Interviewer: The target is dihydrofolate reductase from Alphaproteobacteria: MPQGKSVLVITIIVAMTKNRAIGHSGSIPWNLPGDLRHFKSITIGNSIIMGRKTFDSISFPLPQRRNIVITRNPAFVAEGVEVATSLKDALLLCKKTGDKEVMIIGGGEIYRQVLPLAQKIHLTQIHASISGDTFFPKLHLEDWVEISSELQKNLDGPNYSFIVLERQKLENELAVEDLKKQ

The starting minibinder is: MTFEIKNLTKEQLIKKIYMLLELGYKLKDIKWSEDDDDDDGPYWEVKFEYYDENTGKTYLVIAKGR

Predicted complex (target, then binder):
């Protein structure tokens, strides 16, 4: 299969605690004042993909973004939302329209499915732990490089950091590039 | 298009208000409803509007809680 300019960059956006909790009954218990602004700045103008429970928690489509909801419920309909029956189908919708990047915004099952495919993670690391019922999958640090980390101080809850992680290049790609130099 | 969010606690309603404002919605109305058709008693009703100039679409969100 050809590689290169037609590849869709799959980016995860997630906020999680030290123990990787991403929700307790669909939400986290703290106000993170800058996190929604950070989320907005990252997602504006892009396609966003979410599970049905995540959409139900938001309760309306996010403006200025292409909203795609994954559900197998044929009765699900929401104005301003495109529906896909699987992550694969949602990604195909984005490829058909020529998207260069797509943003995965949750929830836990969608994160679990997409993590092996993702190239980039915008992580809000909350500096606290909670009991939760939904968790982000364990990251294998050998696969990810921390590009940046920016601490956010919070007067009304735990501090948190905006961290960007990128997946390491495949070893084969580096070897091919080395051969071309000879 | 119109979206209604019902049965919020006061804390949840406040969080939704902040979310809508950050997303660029304009507050259009706040009222204390004494209509008890749903047997939950009176509630706050907050209306937000967002007009997307690029698509010409208007989003109306009505959030209700107490």
């Amino acid at each position: 299969m050809p590689q290169g300019k037609s590849v869709l960059v799959i980016t995860i956006i997630v906020a999680m605690t030290k123990n990787r909790a991403i929700g307790h009954s669909g939400s986290i218990p703290w106000n993170l004042p800058g996190d929604l602004r950070h989320f907005k700045s990252i997602t504006i103008g892009n396609s966003i993909i979410m599970g049905r429970k995540t959409f139900d928690s938001i309760s309306f489509p996010l403006p200025q973004r292409r909203n795609i909801v994954i559900t197998r419920n044929p009765a699900f309909v929401a104005e301003g939302v495109e529906v896909a029956t699987s992550l694969k189908d949602a990604l195909l919708l984005c490829k058909k329209t020529g998207d260069k990047e797509v943003m995965i915004i949750g929830g836990g099952e969608i994160y679990r499915q997409v993590l092996p495919l993702a190239q980039k993670i915008h992580l809000t690391q909350i500096h606290a732990s909670i009991s939760g019922d939904t968790f982000f999958p364990k990251l294998h640090l050998e696969d990810w490089v921390e590009i940046s980390s920016e601490l956010q101080k919070n007067l009304d809850g735990p501090n948190y950091s905006f961290i960007v992680l990128e997946r390491q290049k495949l070893e084969n790609e580096l070897a091919v590039e080395d051969l071309k130099k000879q | 298009m119109t979206f209604e969010i019902k049965n919020l606690t006061k804390e949840q309603l406040i969080k939704k208000i902040y979310m809508l404002l950050e997303l660029g919605y304009k507050l259009k109305d706040i009222k204390w409803s004494e209509d008890d058709d749903d047997d939950d008693g009176p509630y706050w009703e907050v209306k937000f509007e967002y007009y997307d100039e690029n698509t010409g679409k208007t989003y109306l969100v009505i959030a209700k809680g107490r």

Designer: The structures and outcomes discussed here are computed predictions, plausible but unverified by measurement.

Interviewer: With the starting binder as our template, how does the mutant carrying L23→K and G24→D bind?

Designer: L23, in the binder's helix, rests against the target's F60 and L62, while loop residue G24 grazes the target's K40. Predicted binding is much weaker, with no reliable pose. A charge in that greasy patch may be costly, though either mutation could be responsible.

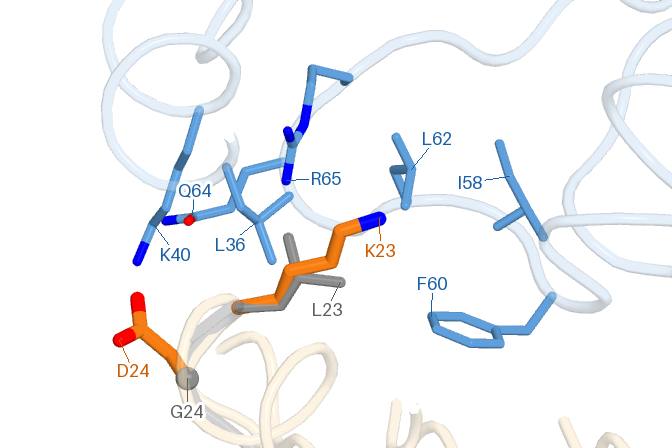
L23→K and G24→D overlaid on the template's pose, with old side chains gray, new ones orange and target residues, including K40, F60 and L62, blue. Here and below, any dashes link polar atoms that lie close in one sampled model; the text counts only contacts that most of the models share.

Interviewer: Do M19→W and Y25→M change how sticky the binder is?

Designer: Helix residue M19 touches target L36, I58 and F60, and loop residue Y25 touches target F60 and P63. The mutant is predicted to be less sticky. Its placement is uncertain, and although tryptophan may be too bulky, the two effects can't be separated.

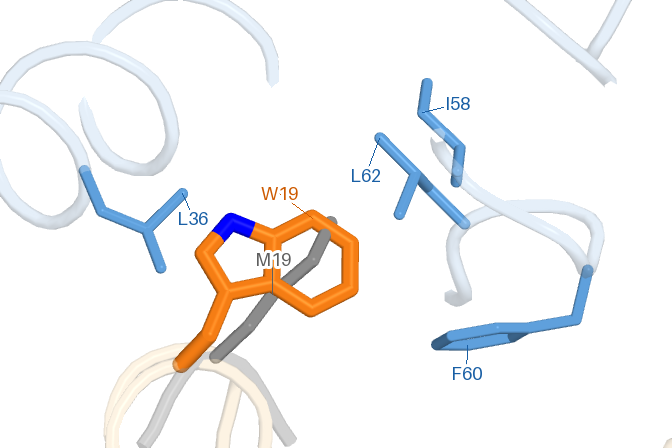
M19→W beside target L36, I58 and F60.

Interviewer: I need something at least as good as the template. Does L20→W clear that bar?

Designer: L20 leans from the helix onto target F60. The mutant is predicted to fall far short. No convincing pose emerges, perhaps because the large indole ring cannot fit where leucine does.

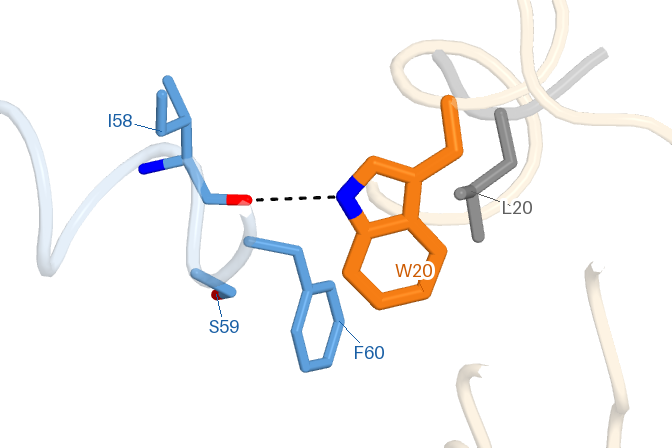
L20→W beside target I58, S59 and F60.

Interviewer: How does E53→D compare?

Designer: E53 sits in a loop without lasting target contact. Modelled binding is about the same, so the template stays. Aspartate makes no steady contact either, which probably explains the indifference.

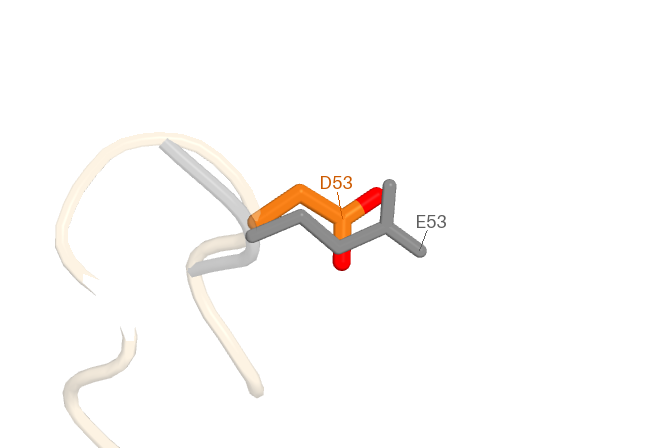
E53→D, with no target residue near enough to draw.

Interviewer: What does M19→V do to stickiness?

Designer: It replaces the methionine lying against target L36, I58 and F60. The prediction is a less sticky binder, with no dependable pose. Valine is shorter and less suited to helices, so it may fail to fill that space.

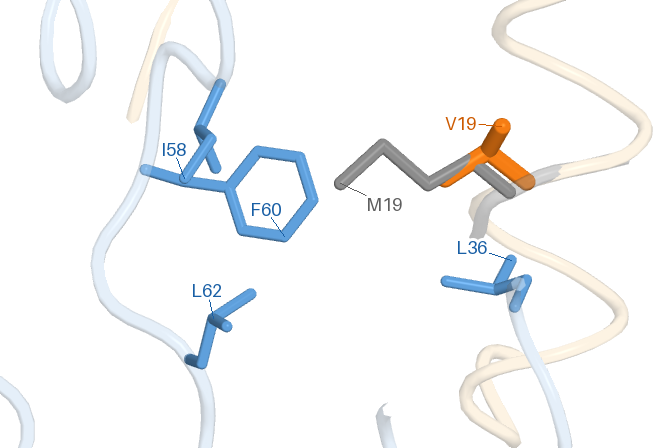
M19→V beside target L36, I58 and F60.

Interviewer: Does E22→G measure up to the template?

Designer: Helix residue E22 touches target L36, forms a salt bridge with target R37, and hydrogen-bonds through its backbone to target K40. The mutant is predicted to surpass the template, and replaces it. G22 makes a backbone-to-backbone hydrogen bond with R37. Binder K16 gains a hydrogen bond to target S59, while binder L23 and Y50 gain packing against target F39 and K40, respectively. Removing the side chain may let the helix settle differently.

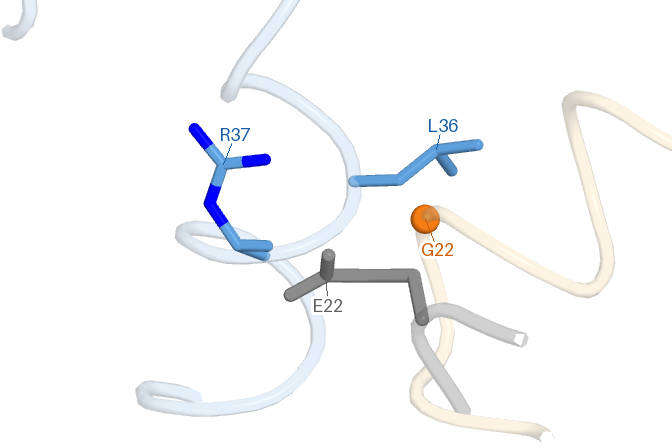
E22→G beside target L36 and R37.

Interviewer: How does L23→V bind on this new template?

Designer: L23 now touches target F39 and F60, with a backbone hydrogen bond to target K40. Computed binding is much weaker. Valine instead meets target L36, L62 and P63, and its backbone bonds to target R65. The binder also loses its hydrogen bonds to target R37 and S59, suggesting that the shorter side chain shifts the whole interface.

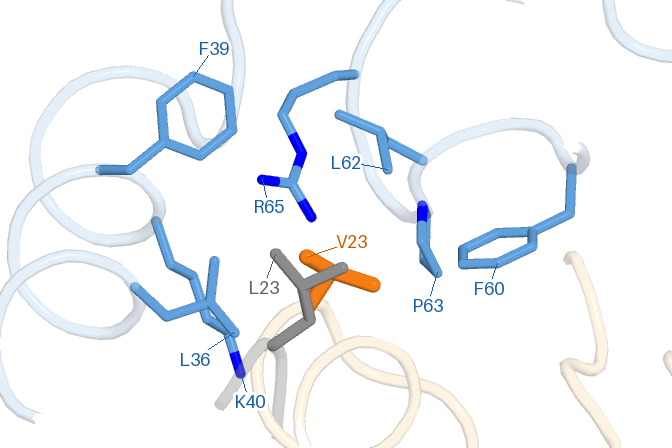
L23→V among target L36, F39, F60, L62 and P63.

Interviewer: Is the binder more or less sticky with Y50→R?

Designer: Y50, on the third strand, lies against target K40, P63 and Q64, hydrogen-bonding to K40 and Q64. The mutant is expected to be far less sticky, and cannot be placed reliably. Arginine gives up the aromatic ring and may repel K40.

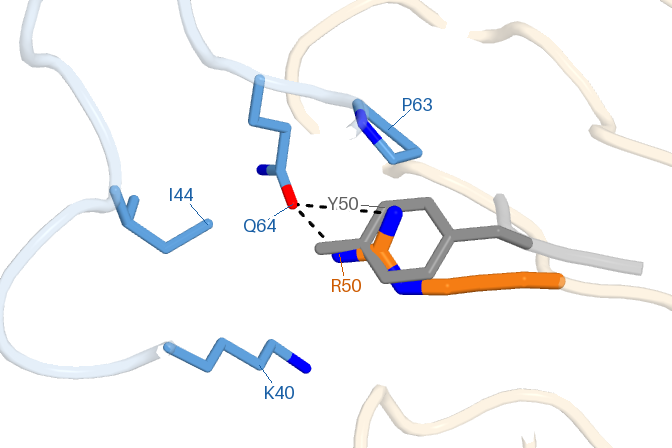
Y50→R beside target K40, P63 and Q64.

Interviewer: Is M1→K with I5→Y at least as good as the template?

Designer: Both are on the first strand, where M1 brushes target E79 and I5 touches target S59 and F60. The pair falls far short in the prediction, with no trustworthy pose. Tyrosine might crowd F60, but the lysine could also contribute.

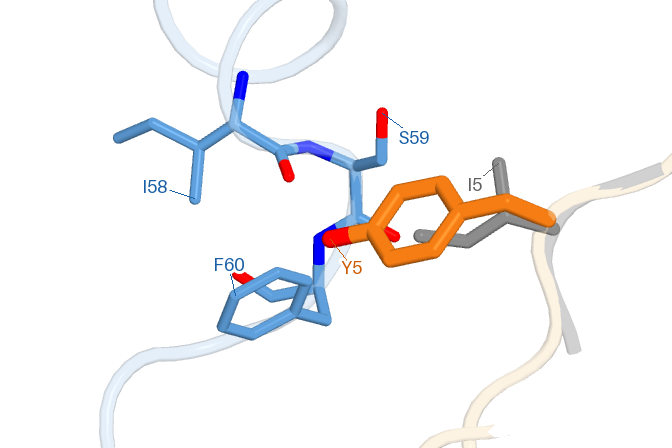
I5→Y overlaid on the template's pose, beside target I58, S59 and F60.

Interviewer: Describe binding with G22→E and Y59→N.

Designer: G22 bonds to the backbone of target R37, and Y59, on the fourth strand, touches target P63. Predicted binding is weaker. Glutamate recovers its original contacts, the gains that came with glycine vanish, and N59 has no steady partner. Undoing the earlier improvement could explain this, so the share due to Y59→N is unclear.

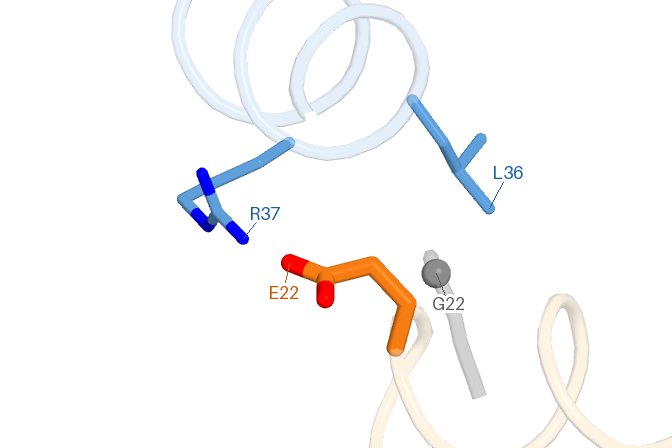
G22→E beside target L36 and R37.

Interviewer: Does Y50→W alter stickiness?

Designer: This is again the tyrosine against target K40, P63 and Q64. The mutant is modelled as about equally sticky, so Y50 stays. Tryptophan keeps that packing and the Q64 hydrogen bond, and reaches target I44. However, the bond to K40 goes, as does one from binder D52 to Q64. Gains and losses may cancel.

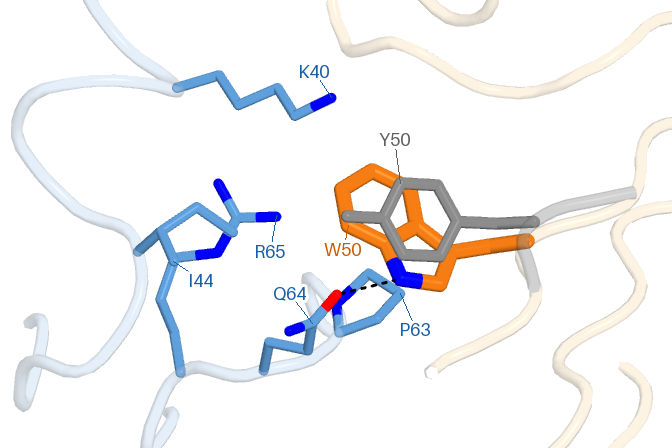
Y50→W beside target K40, I44, P63 and Q64.

Interviewer: Does Y25→R meet the template's standard?

Designer: Y25 lays its ring against target F60 and P63. The mutant is predicted to miss by a wide margin, and its pose is unresolved. A flexible, charged side chain probably suits those nonpolar rings poorly.

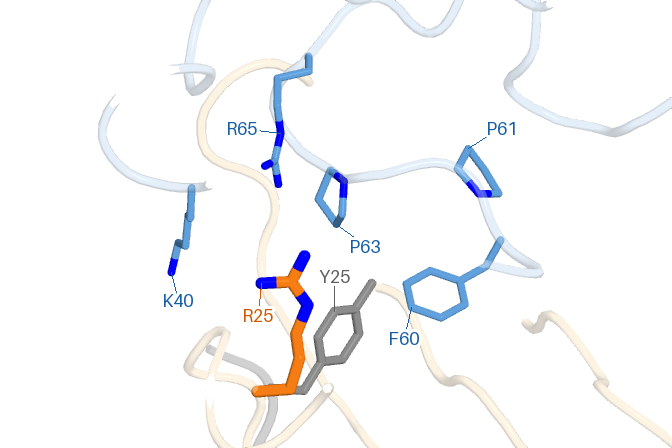
Y25→R overlaid on the template's pose, near target F60, P63 and R65.

Interviewer: How does the mutant with M19→F and Y25→V bind?

Designer: Both original residues touch target F60, with M19 also on target L36 and I58, and Y25 on target P63. Computed binding is much weaker, without a credible pose. Phenylalanine may be too rigid or valine too small, but neither is isolated here.

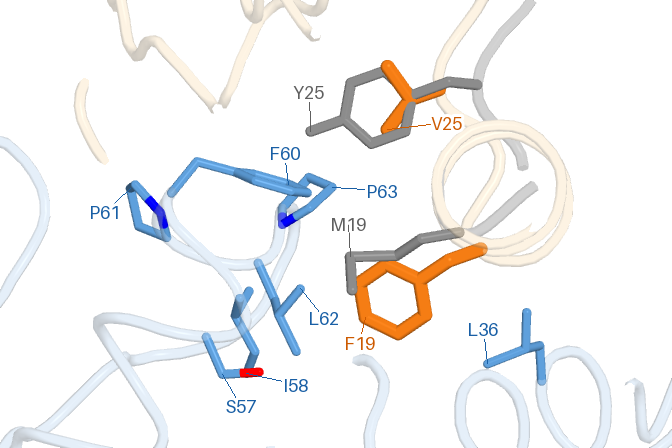
M19→F and Y25→V among target L36, I58, F60 and P63.

Interviewer: How sticky is the binder with Y25→F?

Designer: That removes only the hydroxyl from the ring touching target F60 and P63. The mutant is predicted to be stickier and becomes the template. F25 keeps the same partners, so the contacts don't explain the gain. Possibly a ring without a polar group is easier to bury.

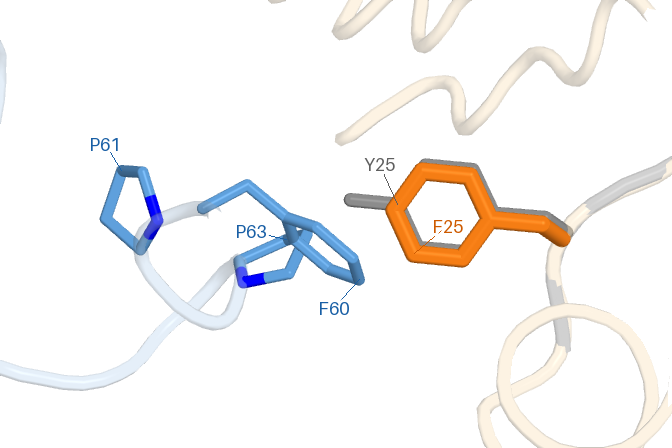
Y25→F beside target F60, P61 and P63.

Interviewer: Does K15→E clear the bar?

Designer: K15, in the helix, only skims target S27. The mutant roughly matches the template in predicted binding and isn't carried forward. Glutamate finds no lasting contact, so charge here seems to matter little.

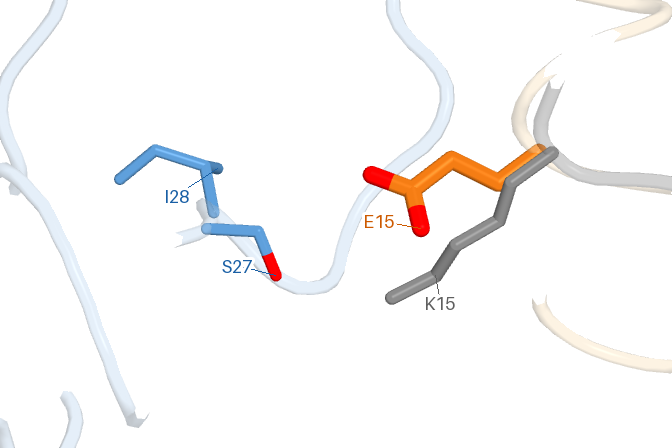
K15→E near target S27 and I28.

Interviewer: How does G22→E with K26→I compare?

Designer: In this template G22 lightly contacts target L36 and R37, while K26, on the second strand, has no steady target partner. Predicted binding is tighter, and both mutations are kept. E22 regains the R37 salt bridge, now packing against target P33, G34 and L36 and hydrogen-bonding to the G34 and L36 backbones. Binder L23 loses target F39, and binder Y50 loses target K40. The new glutamate contacts may help, but glycine was preferred earlier. I26 makes no steady contact yet could act indirectly, so neither mutation earns sole credit.

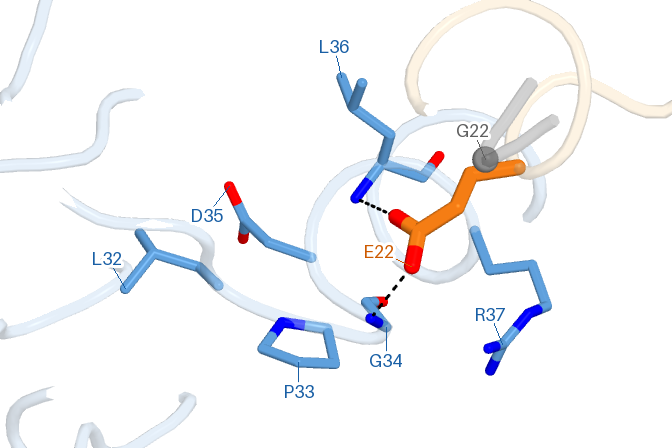
G22→E beside target P33, G34, L36 and R37.

Interviewer: Which design is best overall?

Designer: The one differing from the start by Y25→F and K26→I, with E22 restored. It has a confidently modelled interface and is predicted to bind far better than the start: MTFEIKNLTKEQLIKKIYMLLELGFILKDIKWSEDDDDDDGPYWEVKFEYYDENTGKTYLVIAKGR

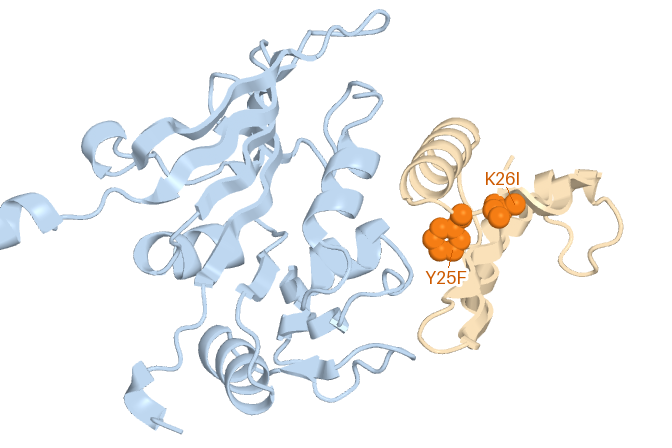
The final complex, with the target pale blue, the binder pale orange and the side chains from Y25→F and K26→I as orange spheres.

Interviewer: What does this target want from a binder?

Designer: The predictions favor a nonpolar cluster around target F60, supplied by binder F3, M19, L20, L23, F25 and V61. Among the residues tried, they prefer methionine at 19, leucine at 20 and 23, and phenylalanine at 25. At binder position 50, either tyrosine or tryptophan offers a ring for target P63 and a hydrogen bond for target Q64.

Polar contacts flank that cluster. Binder K16 bonds to target S57, I58 and S59, and binder E22 pairs with target R37, although glutamate's advantage over glycine appears to depend on the surrounding sequence. Binder positions 15 and 53 tolerate the changes tried. The predictions argue against arginine at 25 or 50, tryptophan at 20, and valine at 19 or 23, suggesting that a hydrophobic side chain must also have a shape that fits.